# A nanobody against a putative ABC transporter

The surface this nanobody covers is built from several short stretches of helix and the loops beside them, mostly nonpolar side chains with charged ones scattered among them. It belongs to a putative ABC transporter from Magnetofaba australis, and the sequence here may be just one domain of that protein.

Target: MRNLSAHAEYGNGALFQGVSFELNPGESLAITAPEGGGKSHLLRLLAGLETPSAGEILLDGRPIASIAEPIRARRLGVVFSQPWEQFIAHDPWREVAMGVLAQGVESEALKQRVTQALQQTPLPQSLWRAPLERLSHGQAYWVMFAAALAMQPALLLLDEPGALLSETGEAHLVDLLHAQPQMARIVFTSRAARAQRMAAKHLSLGEGLGETNVK

Starting nanobody: QVQLQESGGGLVQAGGSLTLSCAVSGLTLDYYIFGWFRQAPGKEREFVAAISWILGNAYYTDSVKGRFTISRDNAKNTVFLQMNSLKPEDTAVYYCAALSIYGGRGPTKPENYQYWGQGTQVTVSS

Predicted complex (target, then binder):
């Protein structure tokens, strides 16, 4: 059964693109394009935040546009490239807990989910209750990543993952992603080497419209 | 169907107070952040305050800190903006908006919000 099926066309100003691929549970896909080549638009389409010009995007076999936000969010997570514009809570623990609480998870189960997500990151436990403004950009990125993991999505969309991290941090991220065999992922990046390290399947947008490894 | 309905706007003298309300229907509120935005004539819509329904924590733009308080009432499905020490520069149409916590962007950007009310006018005379 497919987690995501995308057979759609979309436009952004003068750029009109099509995409056609399917992603099975646990599979990984890298979508590459030059800067300004439509990666952000496609990410928003796949997340159900925008509607394609033609065709459809199916999440777990259902048109993503027909899925209510709370139900979609239990299946699909998004990690954007810049954490500071995303935060609403005051510290990492609360930021990670927010989505889990909204799912109705409380008390010891909440603590276990949040703790497990944060423990997968290199964010020191001493910072879990520190004000978010004291974090480095890389540490803030890990909070954003942990918040997505804590919701246990079946599919994770990642925008330029690791761009705020050191080489060591990016290596940790690669290992963490490979340790998630049940979670499908789509990595959006302009860097071929990042695509190669983070995903098994690849699709390029920068050379016009086309399919590379989807059918 | 989702509805956000603002009320409580009006004319008030500088230094006065006003409470705006935003009644929400058609949403599972725990999944949303609620924001107040304002737009003065000839200006862009700007962020005022936001509250996470599930956490209850609040954010404010610098110019209203200490004067405005955002809150919510679970029993009434209502978000409030208490505005104290009002100044003529607070004059604007005030909008209530809802942002999903799962679709996750910053609460200060109006383009991230999925649902909007019709707005209520606040006028502060000097």
């Amino acid at each position: 059964m497919r987690n995501l099926s995308a057979h759609a066309e979309y436009g952004n100003g003068a750029l009109f693109q099509g995409v056609s691929f399917e992603l099975n549970p646990g599979e990984s896909l890298a979508i590459t394009a030059p800067e300004g080549g439509g990666k952000s638009h496609l990410l928003r389409l796949l997340a159900g935040l925008e509607t394609p010009s033609a065709g459809e995007i199916l999440l777990d076999g259902r048109p993503i546009a027909s899925i209510a936000e709370p139900i979609r969010a239990r299946r699909l997570g998004v990690v954007f490239s810049q954490p500071w514009e995303q935060f609403i809570a005051h510290d990492p623990w609360r930021e990670v807990a927010m989505g889990v609480l909204a799912q109705g998870v409380e008390s010891e189960a909440l603590k276990q989910r949040v703790t497990q997500a944060l423990q997968q990151t290199p964010l020191p436990q001493s910072l879990w209750r520190a004000p978010l403004e004291r974090l480095s950009h890389g540490q803030a990125y890990w909070v954003m990543f942990a918040a997505a993991l804590a919701m246990q999505p079946a599919l994770l969309l990642l925008d330029e993952p690791g761009a705020l991290l050191s080489e060591t941090g990016e290596a940790h991220l690669v290992d963490l992603l490979h340790a998630q065999p049940q979670m499908a992922r789509i990595v959006f990046t302009s860097r071929a080497a990042r695509a190669q390290r983070m995903a098994a399947k690849h699709l390029s947008l920068g050379e016009g419209l086309g399919e590379t490894n989807v059918k | 169907q989702v509805q956000l309905q603002e009320s409580g706007g009006g004319l008030v003298q500088a230094g006065g107070s006003l409470t705006l309300s935003c009644a929400v229907s058609g949403l599972t509120l725990d999944y949303y952040i609620f924001g107040w935005f304002r737009q003065a004539p000839g200006k862009e819509r700007e962020f005022v305050a936001a509250i996470s329904w599930i956490l209850g924590n609040a954010y404010y733009t610098d110019s209203v800190k200490g004067r405005f308080t955002i809150s919510r009432d679970n029993a009434k499905n209502t978000v409030f903006l208490q505005m104290n020490s009002l100044k003529p520069e607070d004059t604007a149409v005030y909008y209530c908006a809802a942002l999903s916590i799962y679709g996750g962007r910053g609460p200060t950007k109006p383009e991230n919000y999925q649902y909007w009310g019709q707005g209520t006018q606040v006028t502060v005379s000097s």

Residues are numbered sequentially along each chain, not by an antibody scheme. At the outset, the binder's CDR1 lies against target Pro70 and Ala102, and CDR2 covers Ile88, Met98 and Leu101. CDR3 stretches across the target from Glu69 and Met151 to Phe80 and Glu85.

Every structure and every effect on binding described here is computed, and none is measured. Each design is made from the running best and compared with it.

## CDR3 and CDR2, from Glu69 to Ile88

Q: Binder Ser100, in CDR3, hydrogen-bonds to target Glu69. What is the impact of Ser100Gly on binding strength?

A: Predicted binding strength is essentially unaffected, so the starting design remains the running best. Glycine only grazes Glu69. Meanwhile binder Tyr102 leaves target Met151, settles against Glu69 and hydrogen-bonds to Arg72, and binder Arg105 meets target Leu49. The serine's hydrogen bond seems dispensable, perhaps because neighbors can compensate.

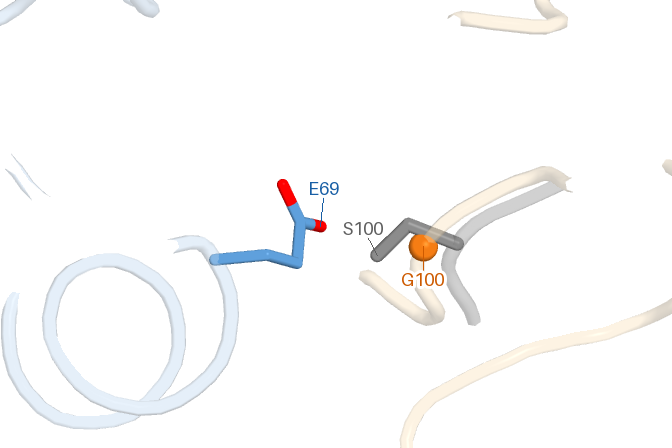
Ser100Gly beside target Glu69, with the old side chain in gray, the new one in orange and target residues in blue. Dashes in these pictures mark polar contacts in a single prediction; the text counts only contacts that most of the models share.

Q: Binder Ser52, in CDR2, rests against target Ile88. What is Ser52Arg likely to do to binding?

A: It is predicted to diminish it greatly, and the mutation is dropped. The model cannot place this design with confidence, so there are no new contacts to trust. A plausible inference is that a long, charged side chain cannot fit where a small one sat against a nonpolar surface.

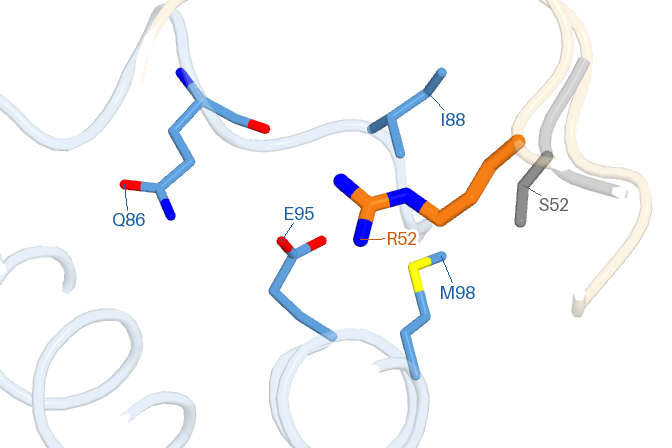
Ser52Arg with target Gln86, Ile88, Glu95 and Met98.

Q: Binder Asp30, in CDR1, touches target Ala102, while Tyr59, in CDR2, has no consistent contact. How does Asp30Asn/Tyr59Phe compare with the running best?

A: It is predicted to outperform it, and both mutations are carried forward. Asn30 still touches Ala102, Phe59 now lies against target Ile88, and binder Tyr102 gains contact with target Glu69. Losing a hydroxyl may suit the ring to the greasy isoleucine, and losing a charge may suit the spot beside alanine. Since the two arrive together, neither can claim the credit.

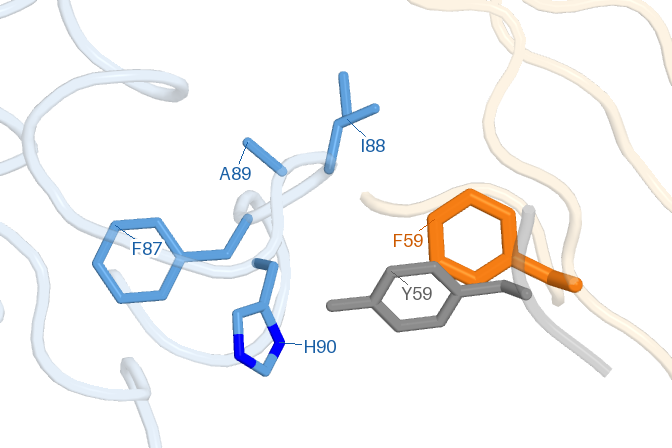
Tyr59Phe with target Phe87, Ile88, Ala89 and His90.

Q: In this new running best, binder Ser52 only brushes target Ile88 and Met98. Is it correct to say that Ser52Gly binds better?

A: No, it is predicted to underperform, and serine stays. Glycine keeps no lasting contact, and binder Leu55 loses target Ala89. With both arginine and glycine faring worse, the position seems to call for a small side chain, which may fill a little space and steady the loop.

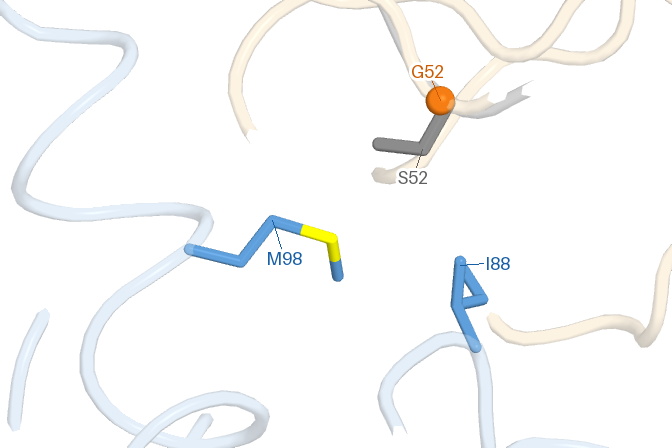
Ser52Gly with target Ile88 and Met98.

Q: Binder Ile54 sits against target Leu101 and Ala102. Would swapping in Ile54Asp be an upgrade?

A: No, the prediction is a large downgrade, and isoleucine is kept. Aspartate still reaches Leu101 but gives up Ala102. Binder Tyr32 gains a hydrogen bond to target Glu69, while binder Tyr31 loses Glu69 and Leu55 loses target Ala89. The likely cost is stripping water from a carboxylate and pressing it against a nonpolar helix face.

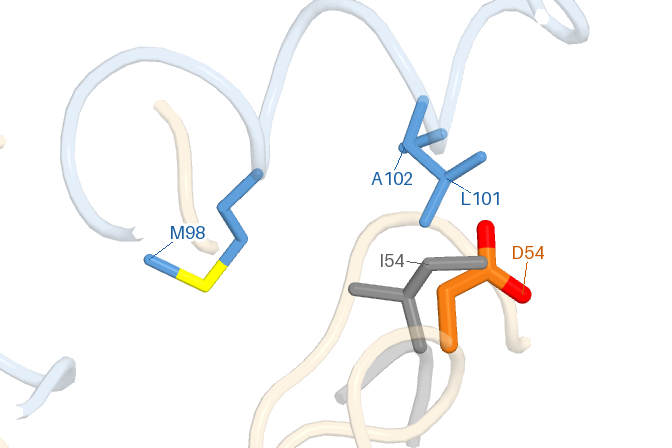
Ile54Asp with target Met98, Leu101 and Ala102.

## CDR3 and CDR1, around Arg44, Glu69 and Ala102

Q: Binder Arg105 forms a salt bridge with target Glu85, but also lies near the like charge of target Arg44. Is Arg105Trp worth it?

A: Probably not, since binding is predicted to fall, and arginine stays. The tryptophan spreads over target Arg44, Ala47, Leu49 and Phe80. New hydrogen bonds join binder Gly104 to target Gln86, and binder Glu111 and Asn112 to Arg44. Yet the salt bridge is gone, and in CDR1, Thr28 loses target Pro70 while Tyr31 loses Glu69 and Ala73. This exposed region may prefer a flexible polar residue, though the contacts do not settle the matter.

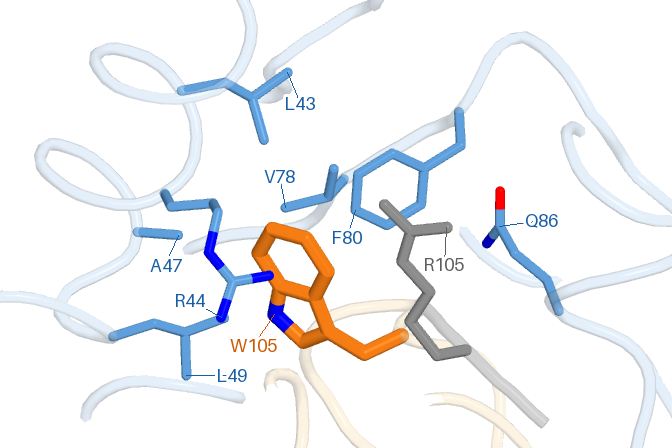
Arg105Trp with target residues including Arg44, Ala47, Leu49 and Phe80.

Q: Binder Ser100 still hydrogen-bonds to target Glu69. What impact does Ser100Thr have on binding strength?

A: Computed binding strength hardly moves, and the running best stands. Threonine preserves the hydrogen bond. Binder Tyr102 trades target Met151 for Arg72 and Leu76, and the backbone of binder Gly104 bonds to target Gln86. The added methyl group appears to be tolerated without earning anything.

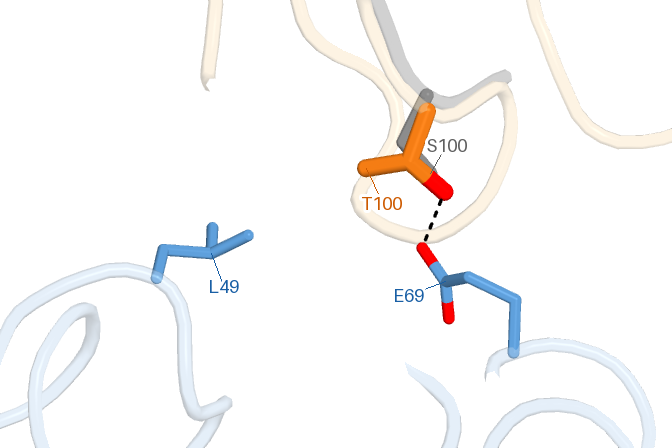
Ser100Thr with target Leu49 and Glu69.

Q: Binder Tyr32, in CDR1, leans on target Glu69. What is Tyr32His likely to do?

A: It is predicted to weaken binding, so tyrosine remains. Histidine makes no sustained contact with the target, and neighboring Tyr31 also loses Glu69, although binder Gly104 gains a backbone hydrogen bond to target Gln86. The smaller ring probably falls short of the glutamate and supports CDR1 less well.

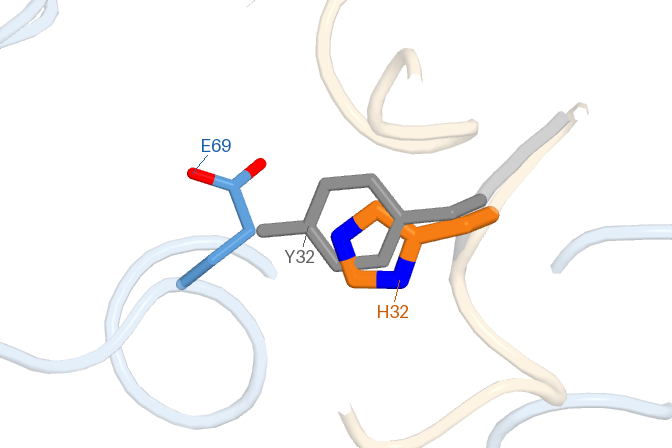
Tyr32His beside target Glu69.

Q: Binder Ile101, in CDR3, nestles against target Met98. How does Ile101Val measure up to the running best?

A: It is predicted to underperform by a wide margin and is set aside. Valine still touches Met98, but binder Tyr31 loses target Ala73 and binder Leu55 loses target Ala89. These changes hardly explain so large a drop. One inference is that isoleucine's extra carbon completes a snug nonpolar fit on which the other loops rely.

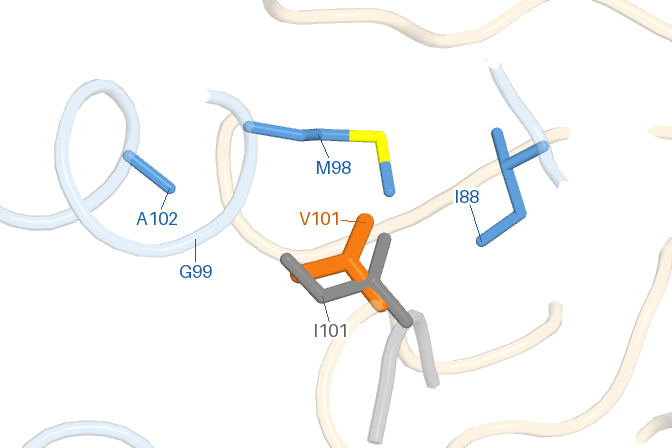
Ile101Val with target Ile88, Met98, Gly99 and Ala102.

Q: Binder Tyr31 touches target Glu69, Pro70, Ala73 and Ala102, and hydrogen-bonds to the Ala102 backbone. Is it fair to say that Tyr31Glu outperforms the running best?

A: No, it is predicted to bind less well and is not kept. Glutamate retains only Pro70. Binder Thr28 loses Pro70 and Asn30 loses Ala102, while binder Tyr102 moves onto Pro70. A negative charge probably sits poorly on this largely nonpolar patch, especially with Glu69 nearby.

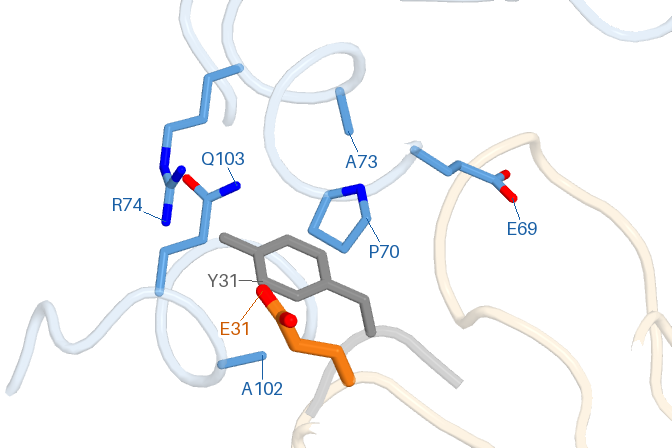
Tyr31Glu with target Glu69, Pro70, Ala73, Arg74, Ala102 and Gln103.

Q: Suppose Ser100Val replaces the binder serine that hydrogen-bonds to target Glu69. Would that be an upgrade?

A: No, the prediction is more of a wash, and serine stays. Valine simply rests against Glu69, and binder Tyr32 now supplies a hydrogen bond to it. Binder Ser52 and Asn57 gain target Ile88 and Ala89 respectively, while Thr28, Ile54 and Leu55 each give up some packing. Glycine, threonine and valine all match serine, which suggests that this position does not need its hydroxyl.

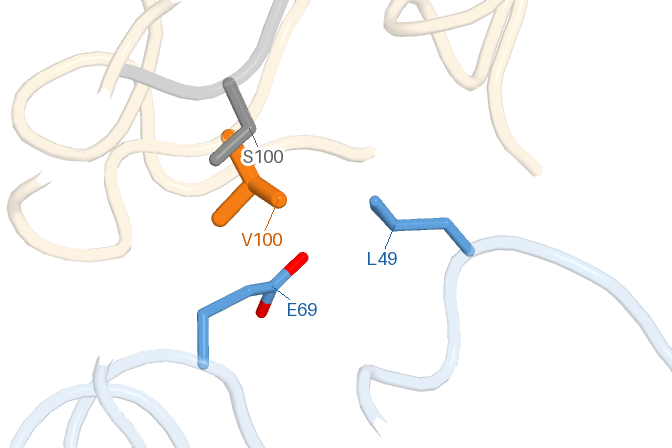
Ser100Val with target Leu49 and Glu69.

## The Glu85 to Arg94 stretch and its surroundings

Q: Binder Asn57, in CDR2, hydrogen-bonds to the backbone of target Ile88. Is Asn57Asp worth making?

A: Probably, yes. A gain in binding is predicted, and this design becomes the running best. Aspartate lies against target Ala89 and His90, hydrogen-bonds to the His90 backbone and forms a salt bridge with Arg94. Binder Leu55 also reaches Arg94, Ser52 meets Ile88 and Arg105 meets Phe80, although Thr28 and Tyr31 shed some contacts. Unlike the acids tried at binder positions 54 and 31, this one finds a positive partner, which likely accounts for the gain.

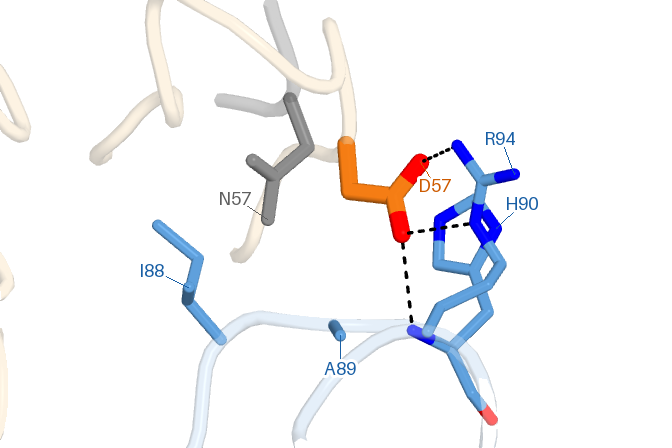
Asn57Asp with target Ile88, Ala89, His90 and Arg94.

Q: Binder Tyr31 now lies against target Pro70, Ala102 and Gln103. What is the impact of Tyr31Pro on binding strength?

A: Little change is predicted, so tyrosine is retained. Proline makes only glancing contact with Ala102, and binder Tyr102 picks up a hydrogen bond to target Gln103. The aromatic ring is apparently not essential in this background. The trouble with glutamate may therefore have been its charge more than the missing ring.

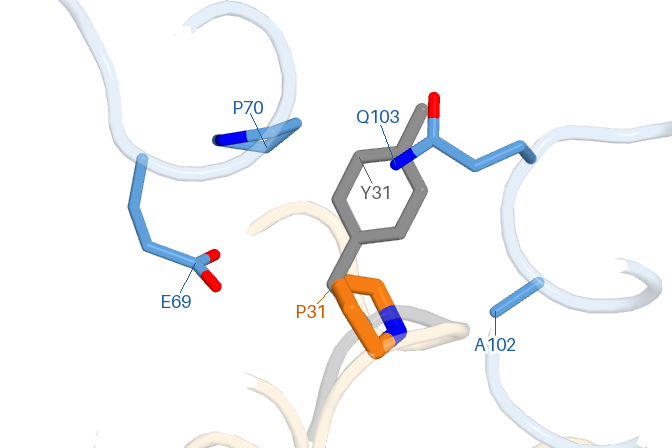
Tyr31Pro with target Glu69, Pro70, Ala102 and Gln103.

Q: Binder Thr108, in CDR3, only skims target Glu85. What is Thr108Phe likely to do to binding?

A: It is predicted to enhance it, and the mutation joins the running best. The phenylalanine itself has no regular contact with the target. In CDR2, the Ala58 backbone gains a hydrogen bond to target His90, Phe59 meets Ile88, and Ser52 shifts from Ile88 to Met98. Binder Arg105 and Pro107 lose target Phe80 and Gln86 respectively. No direct contact explains the gain, so the ring may act by changing how the loops sit.

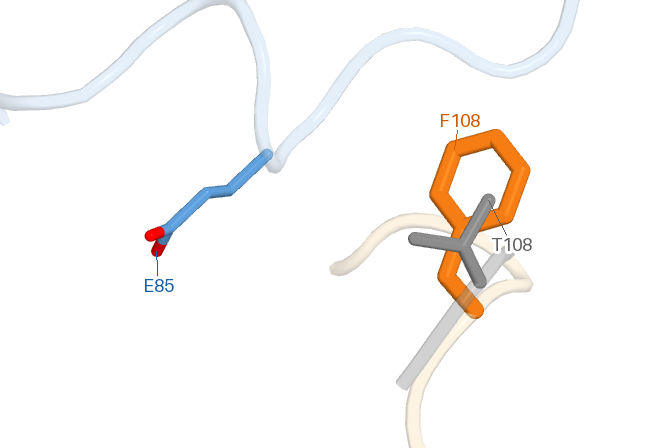
Thr108Phe beside target Glu85.

Q: Binder Arg105 remains near the like charge of target Arg44, now without a steady salt bridge to Glu85. How does Arg105Leu compare with the running best?

A: It is predicted to underperform, and arginine is kept. Leucine settles on target Leu49 and Phe80, and binder Pro107 gains target Ile88. As with tryptophan, removing the like charge and adding nonpolar contact does not pay. A lost salt bridge cannot explain both results, and the contacts leave the cause unclear.

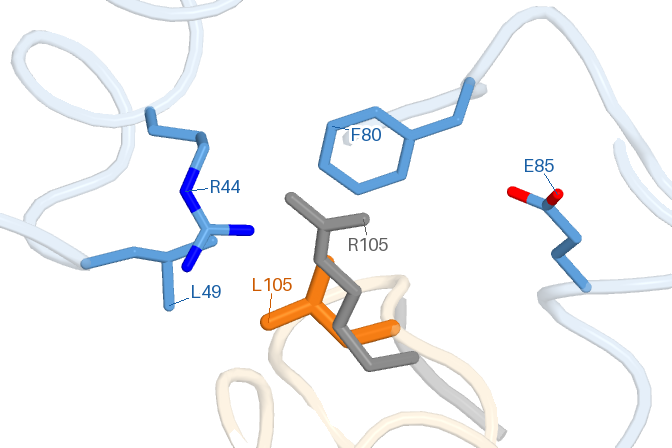
Arg105Leu with target Arg44, Leu49, Phe80 and Glu85.

## The whole interface

The best design overall carries Asp30Asn/Asn57Asp/Tyr59Phe/Thr108Phe. It is predicted to bind far better than the starting nanobody, and its interface is modelled with confidence.

Final nanobody: QVQLQESGGGLVQAGGSLTLSCAVSGLTLNYYIFGWFRQAPGKEREFVAAISWILGDAFYTDSVKGRFTISRDNAKNTVFLQMNSLKPEDTAVYYCAALSIYGGRGPFKPENYQYWGQGTQVTVSS

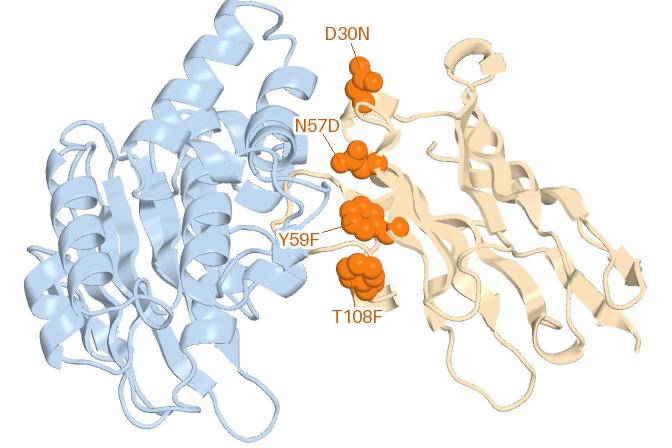
The whole final complex, with the target in pale blue, the binder in pale orange and the side chains that differ from the start as orange spheres.

Q: What does this target want from a binder?

A: The predictions favor close nonpolar cover for target Ile88, Met98, Leu101 and Ala102. Isoleucines at binder positions 54 and 101 appear central, helped by Ile33, Leu55 and Phe59, with a small serine at 52. Beside that patch, they favor an aspartate at 57 to pair with target Arg94 and the His90 backbone.

In CDR3, binder Tyr102 spans target Glu69, Pro70, Ala73 and Met151, and the Gly106 backbone bonds to that of target Glu85, though neither binder position is varied here. The predictions also prefer tyrosine at 32, arginine at 105 and phenylalanine at 108, the latter two for uncertain reasons. Position 100 accepts several small side chains, and position 31 tolerates proline.

They argue against acids at binder positions 31 and 54, arginine or glycine at 52, smaller side chains at 32 and 101, and hydrophobic replacements at 105, however much new contact those seem to offer.